# Binding a basic surface on a Herbaspirillum huttiense protein kinase

One arginine stands out on this protein kinase from Herbaspirillum huttiense. In the starting complex with a 94-residue minibinder, it meets both acidic and nonpolar side chains, a reminder that arginine has a charged tip and a hydrocarbon stem. All structures and binding effects described here are computed, and none is measured in a laboratory.

Target sequence, possibly a single domain of the protein: MASTNKHKRISVSNAEAILADLAKWAAGEIGVKLTWAILEERHVFSRQALQAKPEIKAAYLVAKKNLAGGRAELKRDLAVSELSKDALLELKFLREQVREYERKEALWKRRWQQIAYHVRARGMQISKVDAPIPEGVLPPSERETAEILHLFNKEIPASGQV

Starting binder: SSWDKFLDGIEEMQDEILDAIENADPEDKIDLIDLADAFDELEDFIEEYGDEITLNELLEFLEKYFFGSNFNEDLGSFVVEKILEAFEEYLASQ

That arginine is target Arg71, and it faces helix 2 of the binder. Binder helix 1 runs past target Lys33, Thr35 and Arg47. Each candidate is made from the running best and compared with it.

## The surroundings of target Arg47 and Arg71

The first candidate changes binder Glu11 to Asp and Glu12 to Arg. Glu11 rests against target Thr35, hydrogen-bonds to the Ala37 backbone and forms a salt bridge with Arg47, while Glu12 has no lasting partner. Predicted affinity increases, and both mutations are carried forward. Asp11 keeps those contacts and also packs against target Ala37, whereas Arg12 makes no steady contact. Elsewhere, binder Gln14 gains a hydrogen bond to target Lys64, Leu18 reaches target Arg71, and Asp8 comes near the like-charged target Glu40. The shorter acid may seat the helix more closely, though the two mutations are not separated.

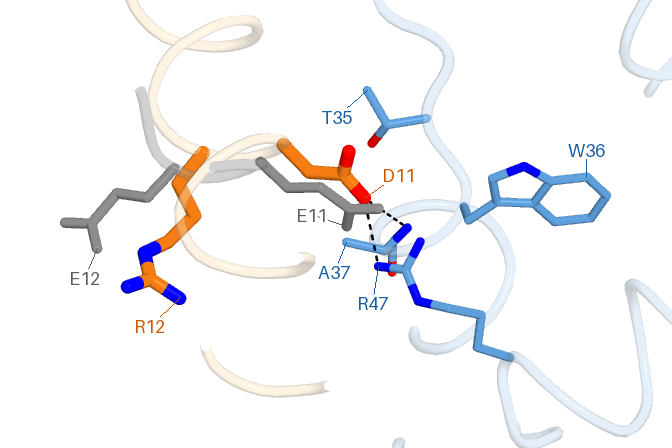
Binder Glu11 to Asp and Glu12 to Arg, with old side chains in gray, new ones in orange, and target Thr35, Trp36, Ala37 and Arg47 in blue. Only one of the repeated predictions is pictured each time, with dashes for its possible hydrogen bonds; only those that persist from model to model count as bonds in the text.

On helix 2, binder Ile33 to Val trims a side chain lying against target Arg71, Leu74 and Lys75. Predicted affinity decreases sharply, and no reliable bound arrangement emerges. Valine is only one carbon smaller, so this nonpolar patch probably needs filling closely.

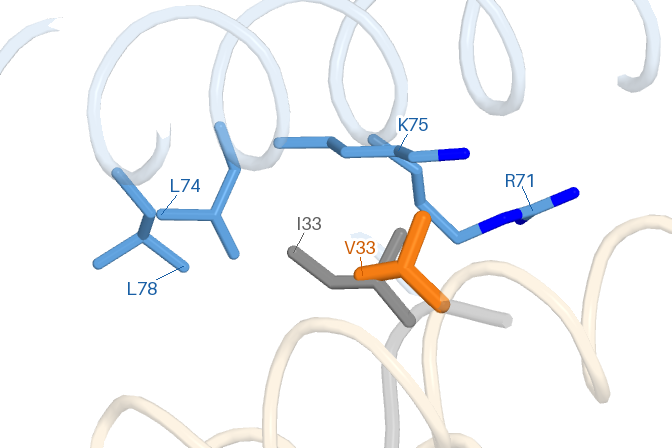
Binder Ile33 to Val beside target Arg71, Leu74, Lys75 and Leu78.

## Along the two binder helices

The next candidate shortens two helix 2 acids, Glu43 to Asp and Glu47 to Asp. Binder Glu43 hydrogen-bonds to target Trp36 and Tyr60, leans on that tyrosine and pairs with Lys64. Binder Glu47 lies against target Lys57 and pairs with its charge. The result is a decrease in predicted affinity. Both salt bridges survive, and binder Asp15 gains one with target Lys33, but Asp43 loses the aromatic partners. Lost reach at position 43 is a plausible cause.

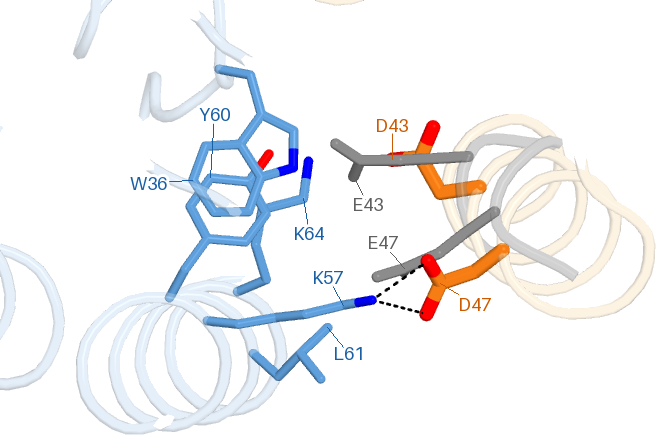
Binder Glu43 to Asp and Glu47 to Asp near target Trp36, Lys57, Tyr60 and Lys64.

Binder Leu7, early in helix 1, rests on target Arg47. With Leu7 to Thr, predicted affinity decreases greatly, and the binder cannot be placed with confidence. Threonine is shorter, more polar and less suited to a helix, and any of these traits could contribute.

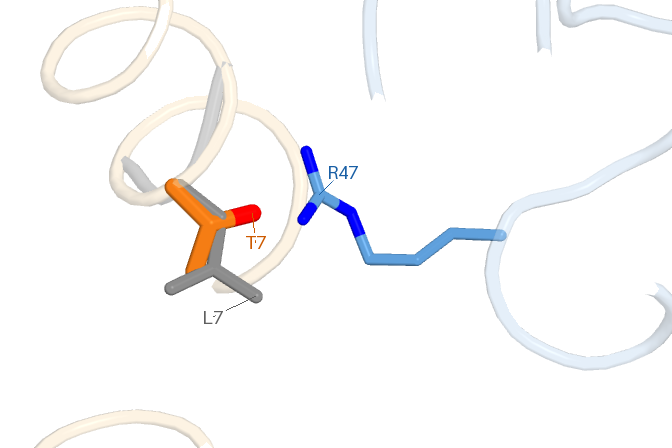
Binder Leu7 to Thr near target Arg47, with the variant overlaid on the earlier pose.

Binder Asp8 to Arg reverses a charge that pairs with target Arg47 and sits near target Glu40. Predicted affinity is essentially unchanged, so the running best keeps Asp8. Arg8 only grazes Glu40. Losing an attraction and a repulsion together may roughly cancel.

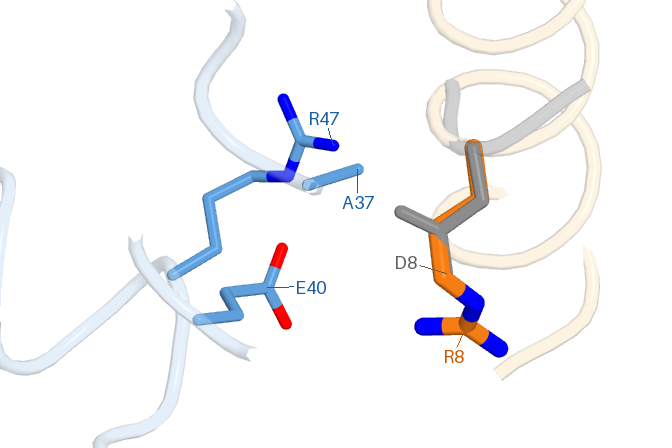
Binder Asp8 to Arg with target Ala37, Glu40 and Arg47.

Another candidate combines binder Leu18 to Ile with Glu47 to Asp. Leu18 touches target Lys33 and Arg71, and Glu47 packs and pairs with target Lys57. Here predicted affinity increases, and both mutations join the running best. Ile18 lies against Val32 and Lys33 in the target loop, while Asp47 keeps its salt bridge. The branched isoleucine may fit that loop better, although it is not tested alone. Since Asp47 is tolerated here, Asp43 becomes the likelier cause of the earlier decrease.

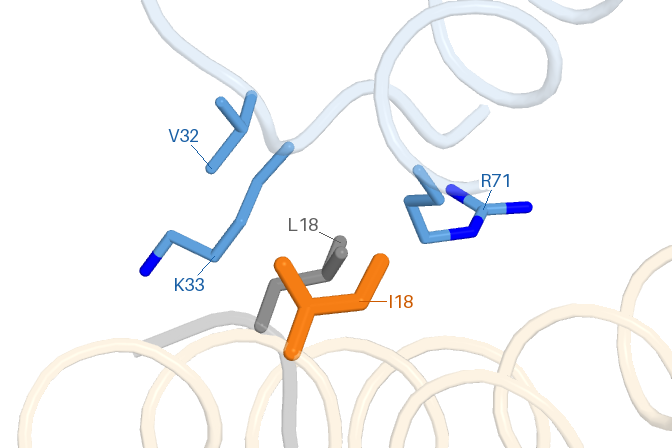
Binder Leu18 to Ile among target Val32, Lys33 and Arg71.

## Facing the target's arginines and lysines

Binder Asp8 to Leu and Asp40 to Asn remove two charges. Asp8 pairs with target Arg47, while Asp40 bridges target Lys64 and Arg71. A large decrease in predicted affinity follows. Leu8 just brushes target Ala37, and Asn40 makes only glancing contact with target Lys64, Ala68 and Arg71. Because position 8 tolerates arginine, the lost bridges at position 40 are the stronger suspect.

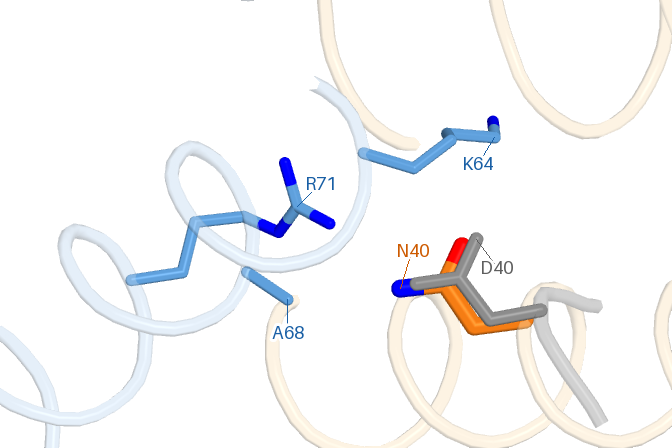
Binder Asp40 to Asn facing target Lys64, Ala68 and Arg71.

Binder Ile30 to Asn and Ala36 to Ser make helix 2 more polar. Ile30 lightly touches target Lys75 and Leu78, and Ala36 sits against target Arg71. Predicted affinity decreases steeply, with no dependable pose. Polar groups may be costly to bury here, or the helix may be less stable.

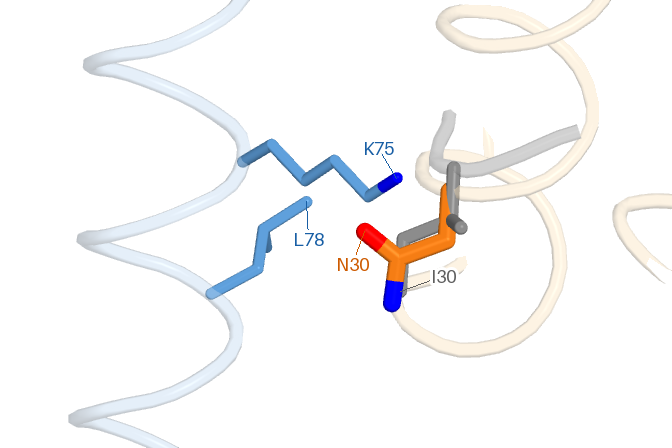
Binder Ile30 to Asn near target Lys75 and Leu78.

Next come binder Asp8 to Gln and Asp11 to Gln. Both acids pair with target Arg47, and Asp11 also holds target Thr35 and Ala37. For this candidate, predicted affinity decreases greatly, and the complex is too uncertain to read. Removing both of the arginine's acidic partners is a likely reason.

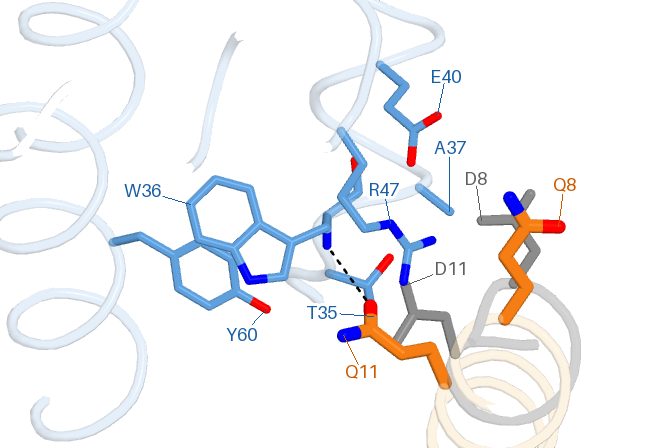
Binder Asp8 to Gln and Asp11 to Gln around target Thr35, Ala37, Glu40 and Arg47.

Binder Asp11 to Asn is paired with Ala36 to Gln, altering the acid that meets target Thr35, Ala37 and Arg47 and the small residue against target Arg71. Predicted affinity decreases sharply. The binder shifts, with Asn11 hydrogen-bonding to target Lys33 and Thr35 while Gln36 still touches Arg71. Binder Gln14 and Asp15 gain contacts with target Lys33, and Pro26 with target Leu78, but the salt bridges to Arg47 and the bond from Gln14 to target Lys64 disappear. The charge at position 11 may set the helix's placement, although added bulk at position 36 could also move it.

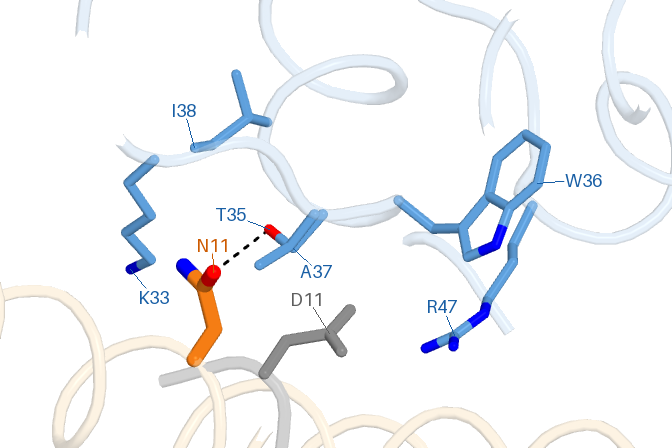
Binder Asp11 to Asn with target Lys33, Thr35, Ala37 and Arg47.

Far apart on helix 2, binder Pro26 to Arg accompanies Glu43 to Val. Pro26 skims target Leu78, while Glu43 engages target Tyr60 and Lys64. Predicted affinity decreases by a wide margin. Arg26 hydrogen-bonds to the target Leu78 backbone and pairs with target Glu82, but Val43 has no stable partner, and binder Asp47 loses target Lys57. The new contacts apparently cannot offset the losses around position 43.

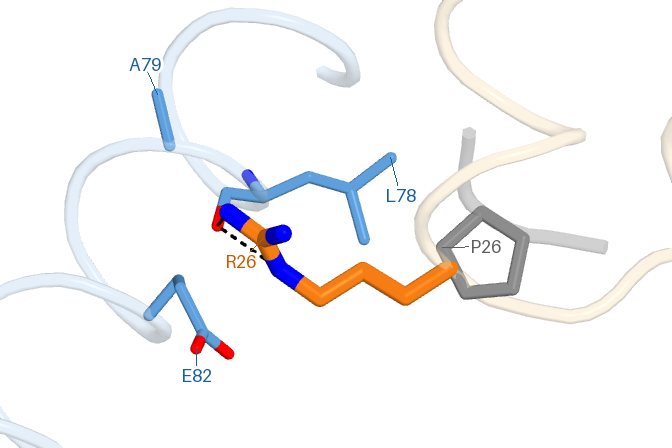
Binder Pro26 to Arg beside target Leu78, Ala79 and Glu82.

Binder Ala36 to Gly removes a methyl group from against target Arg71, and Asp40 to Glu lengthens the acid between target Lys64 and Arg71. Together they bring a large decrease in predicted affinity and no trustworthy pose. Glycine may loosen the helix, or glutamate may overshoot its partners.

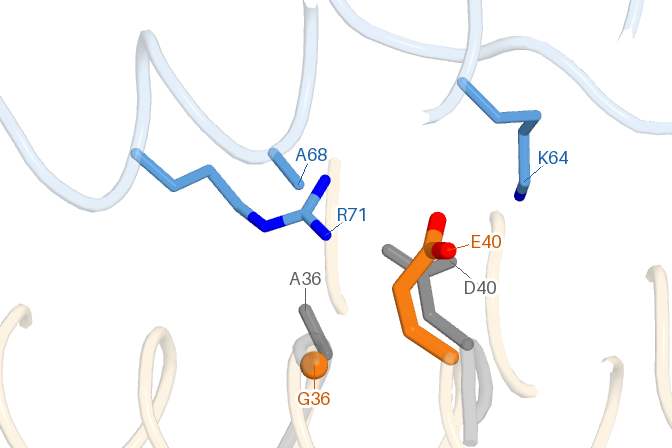
Binder Ala36 to Gly and Asp40 to Glu, overlaid on the earlier pose, with target Lys64, Ala68 and Arg71.

## Around the target loop at Lys33

Binder Asp19 lies against target Lys33 and pairs with it, while binder Asp34 pairs with target Lys75. With Asp19 to Tyr and Asp34 to Pro, predicted affinity decreases greatly, and no convincing complex forms. Both charges are gone, and proline tends to break helices, so either mutation could be responsible.

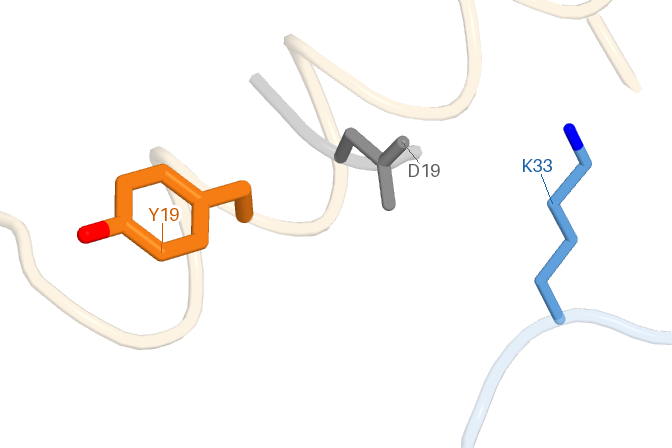
Binder Asp19 to Tyr next to target Lys33.

Binder Gln14 to Tyr replaces the amide that hydrogen-bonds to target Lys64. Predicted affinity decreases steeply. Tyr14 rests on target Lys33 instead, and the distant bridge from binder Asp47 to target Lys57 is lost. The ring may disturb how the whole binder sits.

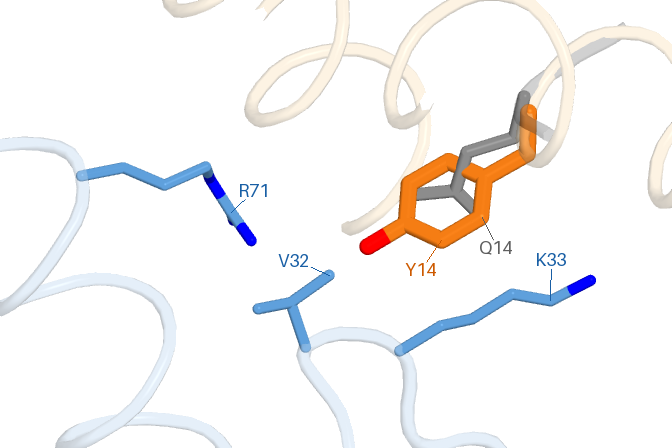
Binder Gln14 to Tyr near target Val32, Lys33 and Arg71, with the earlier binder overlaid on the new pose.

Binder Asp15 to Glu lengthens an acid that touches target Lys33. Predicted affinity increases, and the mutation is kept. Glu15 packs against target Lys33, Thr35 and Ile38 and hydrogen-bonds to Thr35, while binder Arg12 now pairs with target Glu41. The extra methylene probably supplies the reach for the new Glu15 contacts.

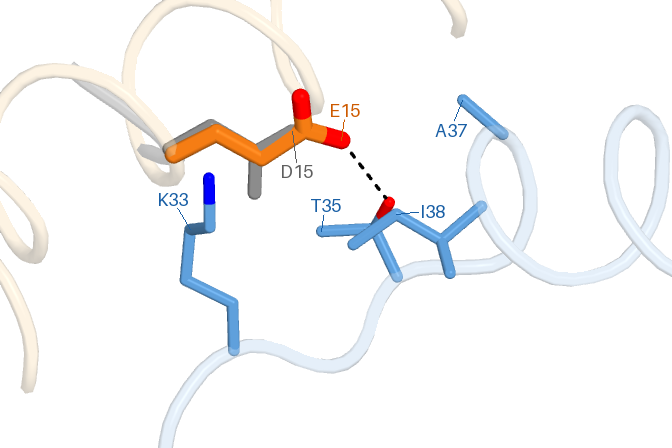
Binder Asp15 to Glu with target Lys33, Thr35, Ala37 and Ile38.

## The whole interface

The best design overall carries Glu11 to Asp, Glu12 to Arg, Asp15 to Glu, Leu18 to Ile and Glu47 to Asp. Its predicted affinity is far higher than that of the starting binder, and its interface is modelled with confidence.

Final binder: SSWDKFLDGIDRMQEEIIDAIENADPEDKIDLIDLADAFDELEDFIDEYGDEITLNELLEFLEKYFFGSNFNEDLGSFVVEKILEAFEEYLASQ

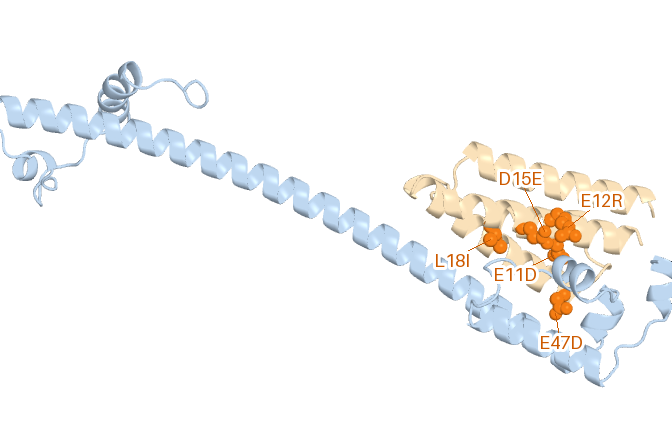
The final complex, with the target in pale blue, the binder in pale orange and side chains that differ from the start as orange spheres.

The predictions favor an acidic binder face with side-chain lengths matched to their partners. On helix 1, that means a short acid at position 11 for target Arg47 and the Ala37 backbone, a longer one at 15 for target Thr35, and Asp19 for target Lys33. Binder Gln14 supplies a hydrogen bond, and Leu7 and Ile18 provide nonpolar packing.

On helix 2, they favor Ile33 and a small Ala36 against target Arg71, with Asp34, Asp37 and Asp40 meeting the nearby positive charges. Binder position 43 appears to need glutamate's reach to target Tyr60, whereas either acid at 47 can pair with target Lys57.

The predictions argue against neutralizing the acids at binder positions 11, 40 and 43, shrinking Leu7 or Ile33, placing an aromatic ring at 14, or putting glycine or proline in the middle of helix 2. The warnings about charge and helix breaking rest on paired mutations and are therefore less certain.